Client: How does my starting minibinder sit on its target, a BON domain-containing protein from Planctomycetota?

Target: MQYRWSTQSSDTKEQKPGELSDLVERIEKALSRNPYVPKRRLRIETHDGRVVVRGVVHSYFQKQMVQETLRKVEGIEEICNELEVASR

Starting binder: QMTEAEVLSYSPREARRLHERASPASQLNMVRLLADALARLGVNIKESEYHLRGAESVEQMLDFIKRNQ

The two are predicted to dock like this:
């Protein structure tokens, strides 16, 4: 799969593999460095500087830490935090 | 009611347990105090979302505060 999303406005013929891979890599690296961010089951999609994060976290603090981490990544213009909180 | 100094004196696990056993009003007070401390560290939580911060959030908030003091 060149990309997993299907909901962006120009989704079927648009291709973003090469130009977006550096941003996704920077996002994944930043998230992996934060001990309050889950290490697995996060899904990241990017569209022209808009970042959508989906998945499940275990607290609202974790959800916020993902948001704060993403705010610091260069190249992100908009963050759509769609993480679901499933408290233990 | 508990003061900020009192909340910050607990370990994260103890604060979690206190939150689990607290009345709804005490739970919100604990979250408010932790949110105030977080704000001084640059982490802001909307007051409208305080009620969403359950015991695991309280534990992690205090853990973060203690690691970043």
């Amino acid at each position: 799969m060149q990309y997993r999303w299907s909901t962006q406005s120009s989704d079927t013929k648009e291709q973003k593999p090469g130009e977006l891979s550096d941003l996704v890599e920077r996002i994944e690296k930043a998230l992996s460095r934060n001990p309050y961010v889950p290490k697995r089951r996060l899904r990241i999609e990017t569209h022209d500087g808009r970042v959508v994060v989906r998945g499940v976290v275990h607290s609202y603090f974790q959800k916020q830490m993902v948001q704060e981490t993403l705010r610091k990544v260069e190249g992100i213009e908009e963050i759509c935090n769609e993480l679901e909180v499933a408290s233990r | 009611q508990m003061t900020e100094a009192e909340v910050l004196s607990y370990s994260p696990r103890e604060a979690r347990r206190l939150h689990e056993r607290a009345s709804p009003a005490s739970q919100l007070n604990m979250v408010r105090l932790l949110a105030d401390a977080l704000a001084r560290l640059g982490v802001n939580i909307k007051e409208s979302e305080y009620h969403l911060r359950g015991a695991e959030s309280v534990e992690q908030m205090l853990d973060f505060i203690k690691r970043n003091q």

Consultant: The 69-residue binder has no reliable placement, so its contacts cannot be assigned. Every structure and outcome here is a computed prediction, untested by experiment. I label target residues as such; all others are the binder's.

Client: Is any binding penalty predicted from tryptophan in place of Leu38, in helix 3, with lysine in place of Ser57, in helix 5?

Consultant: Yes, a penalty. The mutant also lacks a dependable pose, so contacts cannot explain it. The starting design remains the running best.

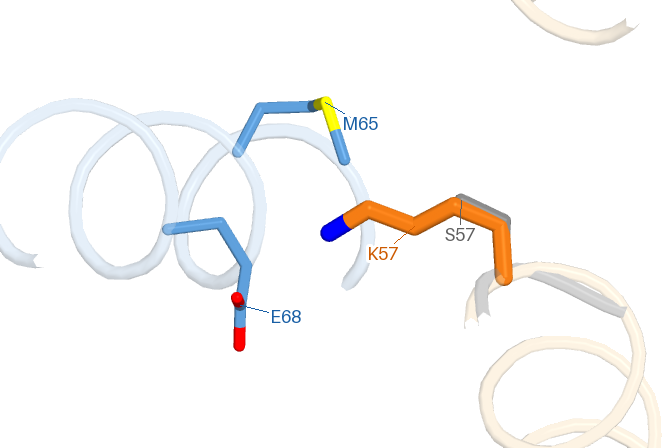
Lysine in place of Ser57 near target Met65 and Glu68, with the old binder overlaid on the new pose: old side chain gray, new orange, target residues blue. In every panel, a dashed line is a polar contact in that particular model; some don't hold up in repeat predictions, and the text doesn't count them.

Client: Can glycine in place of Glu56 and asparagine in place of Asp63, both in helix 5, be regarded as beneficial?

Consultant: No, the pair is predicted to be detrimental. It removes negative charge and leaves the placement unresolved.

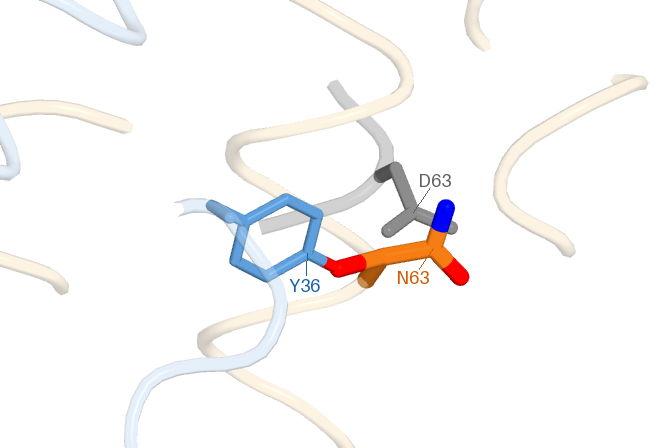
Asparagine in place of Asp63, with target Tyr36.

Client: Would you expect leucine in place of Phe64, in helix 5, to loosen the binder's hold?

Consultant: Yes, the modelled hold loosens. An aromatic ring is gone, but without a trustworthy pose I cannot say what it contributes.

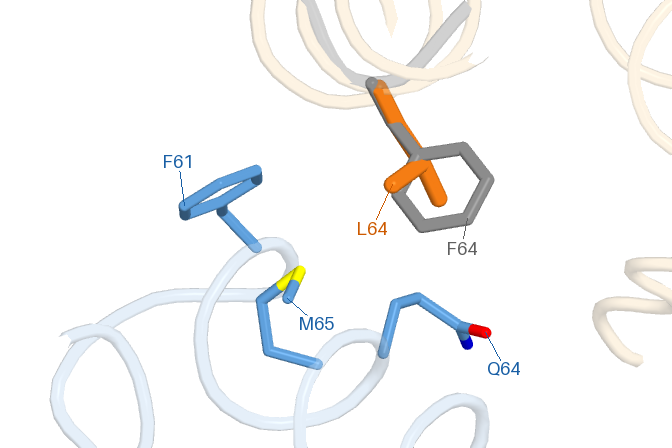
Leucine in place of Phe64, overlaid in the new pose near target Phe61, Gln64 and Met65.

Client: How does a helix 5 mutant with histidine in place of Glu56 and glycine in place of Arg67 fare against the running best?

Consultant: It fares worse in the predictions and finds no clear site. Glycine may destabilize the helix, though neither edit is isolated.

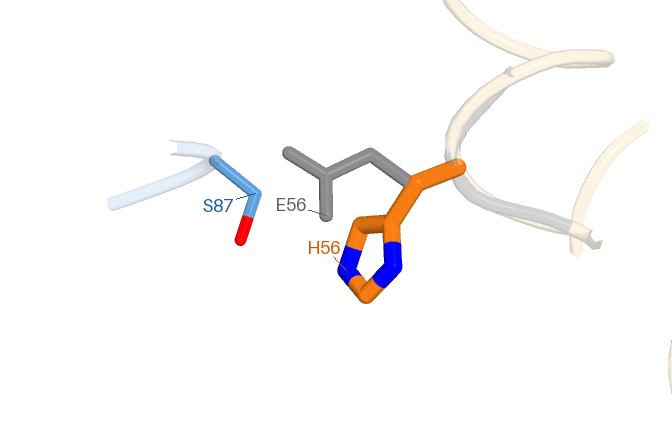
Histidine in place of Glu56, overlaid in the new pose near target Ser87.

Client: Any penalty from threonine in place of both Glu56 and Gln60, in the same helix?

Consultant: Yes, a computed penalty, and the pose stays uncertain. Threonine branches close to the backbone, which may suit this helix poorly.

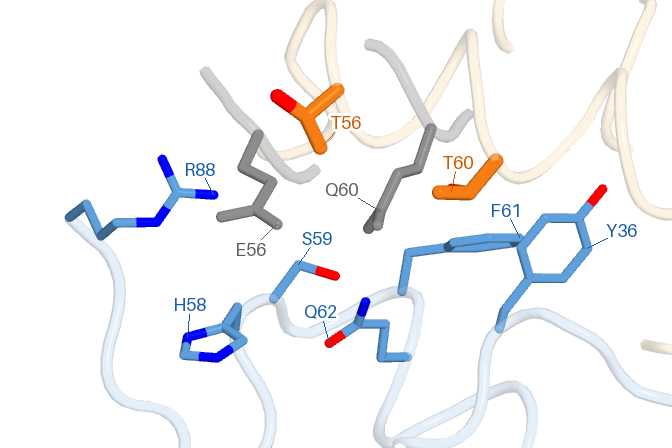
Threonine in place of Glu56 and Gln60, with target residues including Ser59, Phe61 and Arg88.

Client: Is it beneficial to have arginine in place of Ile45, in a loop, and valine in place of Glu56?

Consultant: No, it is predicted to be detrimental. No credible interface emerges to show why.

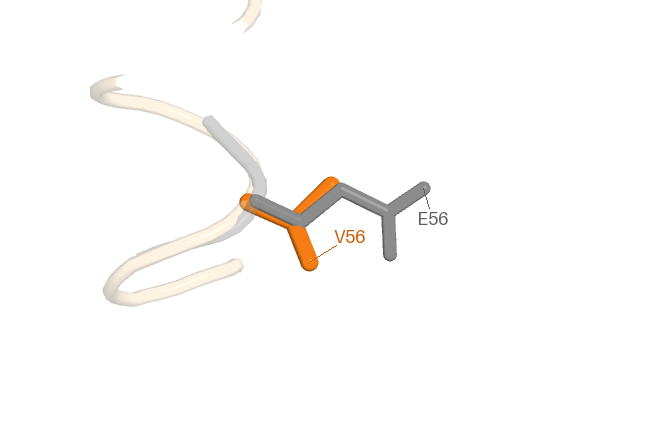
Valine in place of Glu56, overlaid in the new pose, with no target residue near enough to draw.

Client: Would arginine in place of Leu38, with tyrosine in place of loop residue Asn44, loosen the hold?

Consultant: Yes, it is expected to loosen. The placement is still undetermined, and so is the cause.

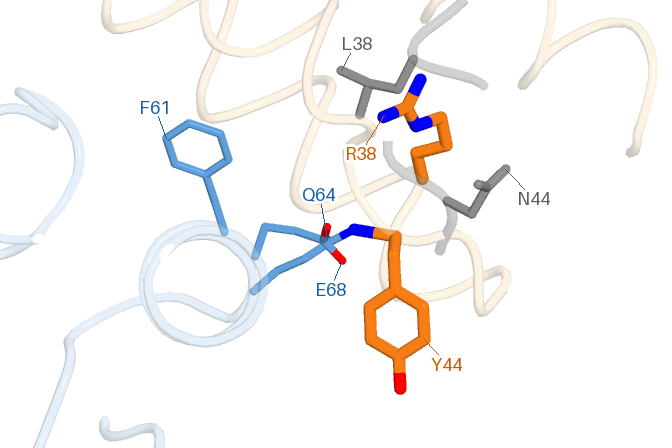
Arginine in place of Leu38 and tyrosine in place of Asn44, with target Phe61, Gln64 and Glu68.

Client: Could you describe how aspartate in place of Ser57, in helix 5, fares?

Consultant: It is predicted to fare far better, and becomes the running best. The binder now has a definite pose, with Asp57 resting against target Ser59 and Tyr60 and hydrogen-bonding to the backbone of target Tyr60 and Phe61. Those two residues begin a helix, where free backbone NH groups and a partial positive charge welcome a carboxylate. That probably anchors the binder, and the earlier lysine could not accept such bonds.

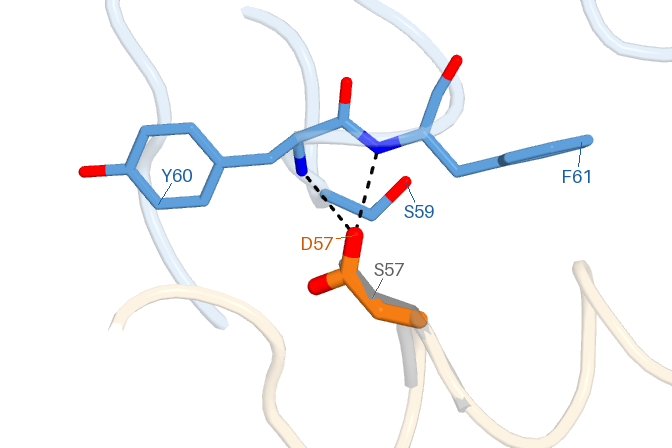
Aspartate in place of Ser57, with target Ser59, Tyr60 and Phe61.

Client: In the loops, Asn44's backbone hydrogen-bonds to target Gln64, while Arg53 bonds to that same residue and lies against target Tyr60. Any penalty from arginine in place of Asn44 and tyrosine in place of Arg53?

Consultant: None; it's a predicted bonus, and both carry forward. Tyr53 gives up the hydrogen bond but meets target Tyr60 and Phe61. Arg44 keeps its backbone bond and leans on target Arg71 despite their like charges, and Phe64 gains contact with target Met65. Broader nonpolar contact may explain the gain, but neither edit can claim it alone.

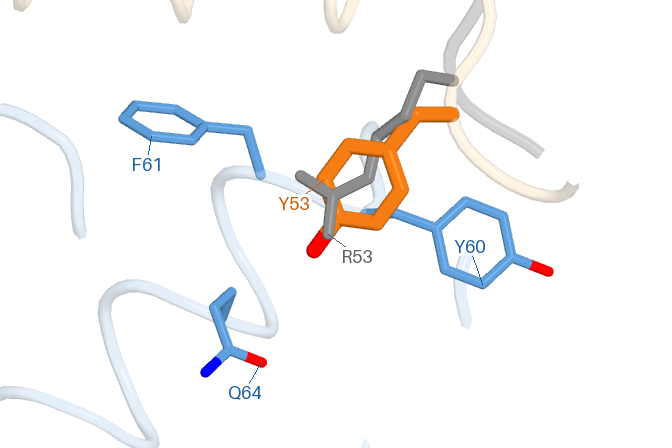
Tyrosine in place of Arg53, with target Tyr60, Phe61 and Gln64.

Client: Phe64 now nestles against target Tyr36, Phe61 and Met65. Can leucine in place of Phe64 be regarded as beneficial here?

Consultant: No, it is predicted to be about neutral, so Phe64 stays. Leucine reaches the same partners and adds a backbone hydrogen bond to target Tyr36. Elsewhere Arg44 gains contact with target Glu68, while Leu38 leaves target Phe61. In this pose, either hydrophobic side chain seems to serve.

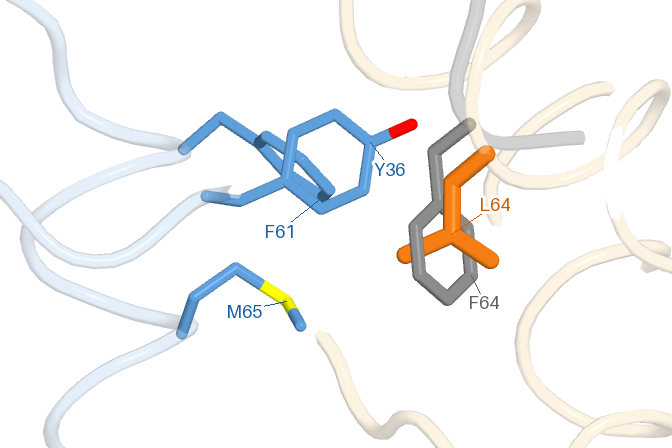
Leucine in place of Phe64, with target Tyr36, Phe61 and Met65.

Client: Asp57 caps the target helix, and Gln60 hydrogen-bonds to target Ser59 and touches target Phe61. Would you expect tyrosine in place of Asp57 and alanine in place of Gln60 to loosen the hold?

Consultant: Yes, the predicted hold loosens greatly, and the pose becomes unreliable. Removing both polar anchors together is the likely cause.

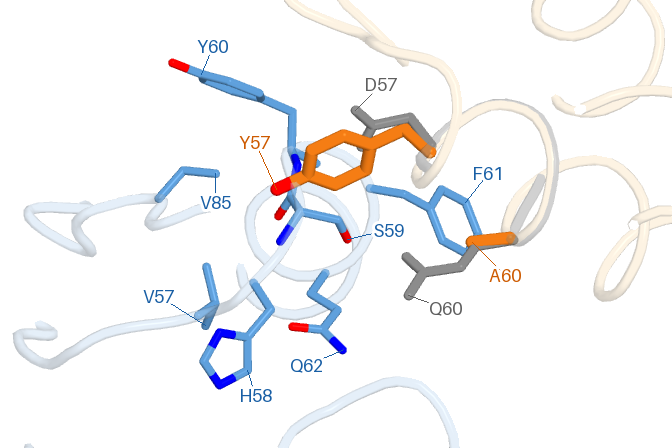
Tyrosine in place of Asp57 and alanine in place of Gln60, laid onto the earlier pose near target Ser59, Tyr60 and Phe61.

Client: Tyr53 touches target Tyr60 and Phe61, and Phe64 touches target Tyr36, Phe61 and Met65. How does asparagine in place of Tyr53, with leucine in place of Phe64, fare?

Consultant: Far worse, by prediction. Leu64 keeps those partners, but Asn53 only grazes the target. Arg44 loses its bond to target Gln64, and Glu56 its salt bridge to target Arg88. Since the leucine alone is about neutral, suspicion falls on asparagine, probably too small and polar to cover the target's rings.

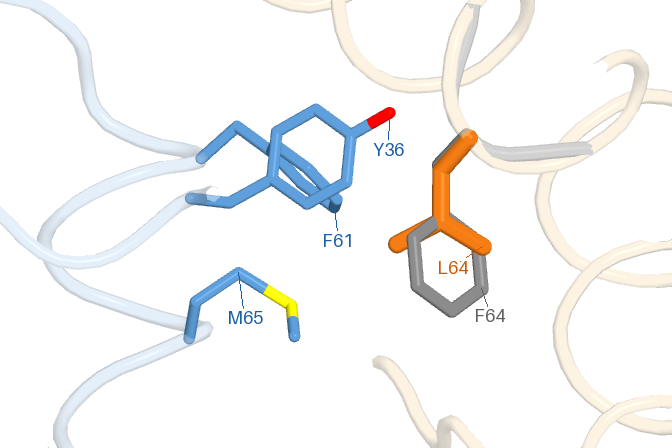
Leucine in place of Phe64, overlaid in the new pose near target Tyr36, Phe61 and Met65.

Client: Leu38 sits against target Phe61, and Arg67 just brushes target Tyr36. Any penalty from methionine in place of Leu38 and valine in place of Arg67?

Consultant: None; it's a computed bonus, and this mutant becomes the running best. Both positions keep their contacts, while a loop engages further: the backbones of Gly42 and Arg44 bond to target Lys72 and Glu68 respectively, and Val43 meets target Glu68. Tyr53 leaves target Phe61, and Asp63 loses a bond to target Tyr36. Flexible methionine may let the loop settle, but the edits' shares are unknown.

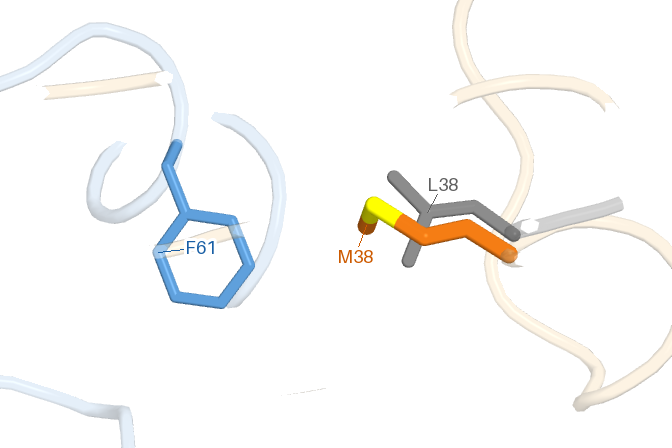
Methionine in place of Leu38, with target Phe61.

Client: Glu49, in helix 4, skims target Gln64, and Asn68, in helix 5, hydrogen-bonds to target Tyr36. Are glycine in place of Glu49 and proline in place of Asn68 beneficial?

Consultant: No, they are predicted to be highly detrimental together. Neither new residue keeps a consistent contact. Both tend to disrupt helices, which may compound the lost hydrogen bond.

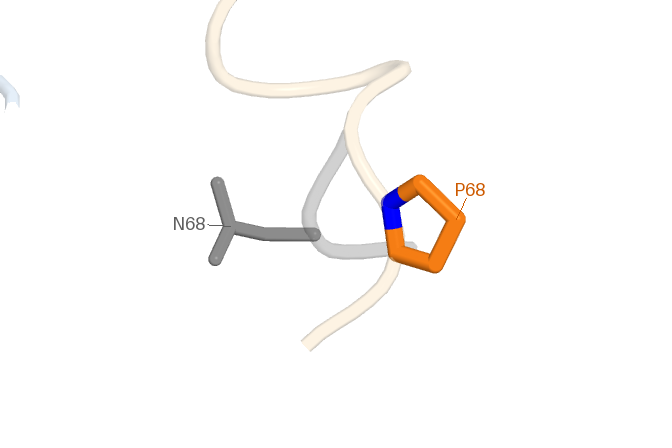
Proline in place of Asn68, overlaid in the new pose, with no target residue near enough to draw.

Client: Gly42's backbone bonds to target Lys72, and Tyr53 rests on target Tyr60. Would serine in place of Gly42 and glutamate in place of Tyr53 loosen the hold?

Consultant: Yes, the modelled hold loosens sharply. Ser42 hardly reaches target Glu68, Glu53 only brushes target Tyr60 and Phe61, and Arg44 and Asn68 lose hydrogen bonds. The loop may need glycine's flexibility, and a carboxylate is probably a poor substitute for a ring.

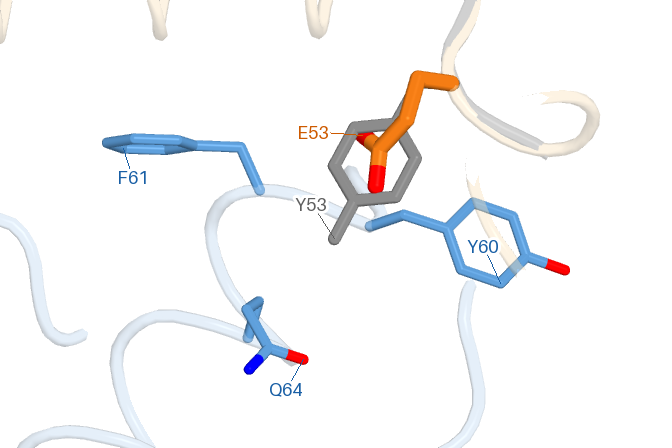
Glutamate in place of Tyr53, with target Tyr60, Phe61 and Gln64.

Client: With Glu49 grazing target Gln64 and Tyr53 against target Tyr60, how does aspartate in place of both fare?

Consultant: It is predicted to fare far worse, with no settled pose. This fits a need for bulk at position 53, although Asp49 may contribute.

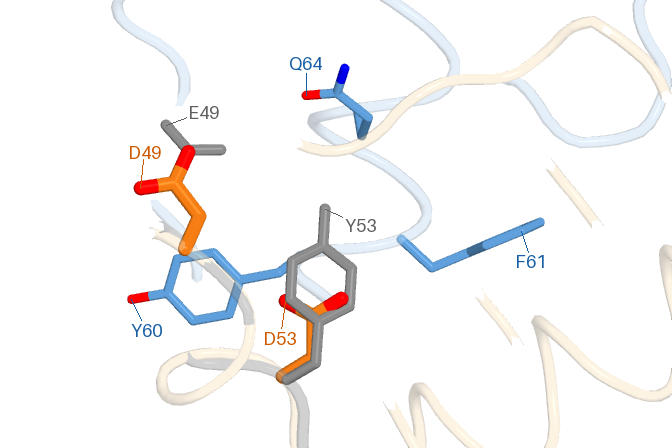
Aspartate in place of Glu49 and Tyr53, laid onto the earlier pose near target Tyr60, Phe61 and Gln64.

Client: Met38 lies against target Phe61. Any penalty from arginine in place of Met38?

Consultant: Yes, a large predicted penalty. Arginine still touches that ring and adds a hydrogen bond to target Gln64, but the loop loses its backbone bonds to target Lys72 and Glu68, and Val43 leaves target Met65. Accommodating a charge beside this hydrophobic patch probably displaces the loop, costing more than the new bond returns.

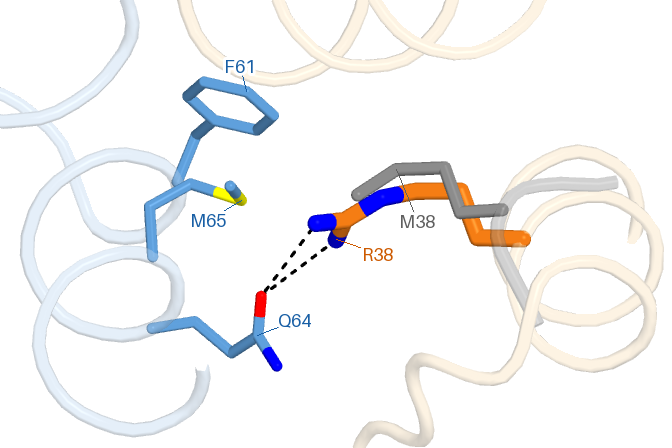
Arginine in place of Met38, with target Phe61, Gln64 and Met65.

Client: Glu56 forms a salt bridge with target Arg88. Can tyrosine in place of Glu56 be regarded as beneficial?

Consultant: No, it is predicted to be roughly inconsequential, so Glu56 stays. Tyrosine trades the bridge for contact with target Ser59, suggesting that the bridge is replaceable.

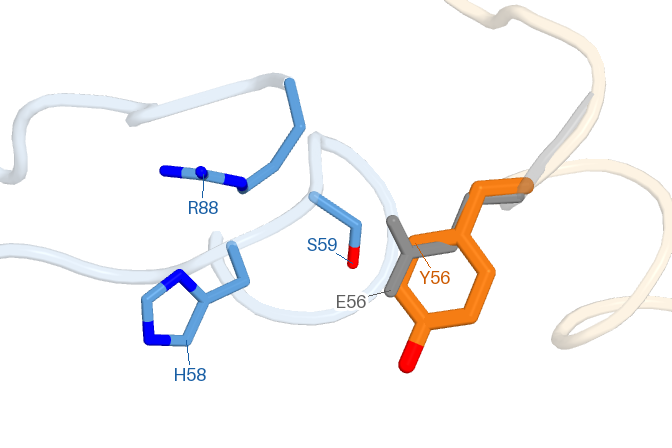
Tyrosine in place of Glu56, with target His58, Ser59 and Arg88.

Client: Glu56 pairs with target Arg88, and Asp57 bonds to the backbone of target Tyr60 and Phe61. Would asparagine in place of Glu56 and serine in place of Asp57 loosen the hold?

Consultant: Yes, it is expected to loosen greatly. Ser57 keeps those bonds and adds a backbone bond to target Arg88, while Asn56 bonds to target His58 and Ser87. However, Gly42 and Val43 lose their contacts. Aspartate's charge may matter beyond its hydrogen bonds, though the asparagine could share the blame.

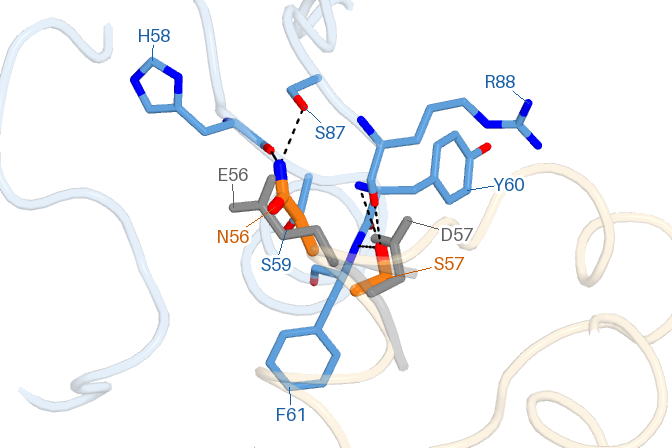
Asparagine in place of Glu56 and serine in place of Asp57, with target residues including His58, Tyr60, Phe61 and Arg88.

Client: Which design comes out best overall?

Consultant: The one carrying Met38, Arg44, Tyr53, Asp57 and Val67. It is predicted to be far better than the start, with a confidently modelled interface.

Final binder: QMTEAEVLSYSPREARRLHERASPASQLNMVRLLADAMARLGVRIKESEYHLYGAEDVEQMLDFIKVNQ

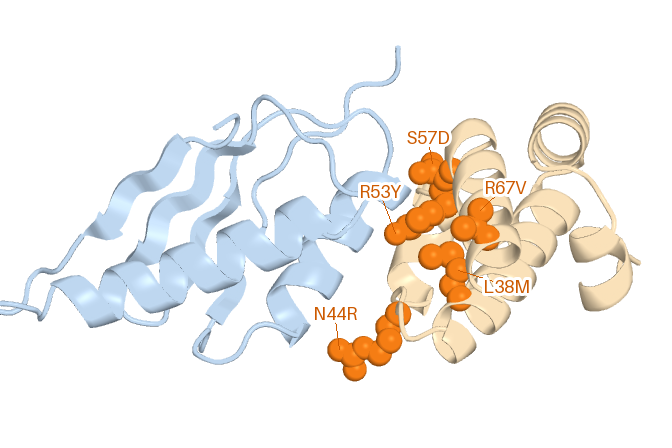
The final complex, with the target pale blue, the binder pale orange and side chains that differ from the start as orange spheres.

Client: What does this target want from a binder?

Consultant: The predictions most clearly favor aspartate at 57, capping the target helix at Tyr60 and Phe61, with the binder's Gln60 bonding to target Ser59. Around that anchor they favor nonpolar cover: Leu52 and Tyr53 on target Tyr60, Met38 and Met61 on target Phe61, and phenylalanine or leucine at 64 against target Tyr36, Phe61 and Met65. They also favor keeping the Gly42 to Arg44 loop close, its backbone bonded to target Gln64, Glu68 and Lys72, and Arg44 paired with target Glu68. Asn68 adds a bond to target Tyr36, while position 56 accepts glutamate or tyrosine.

The predictions argue against arginine at 38 and, from paired edits only, against replacing Asp57, putting small polar or acidic residues at 53, or introducing glycine or proline into helices. New hydrogen bonds do not appear to compensate for dislodging the loop.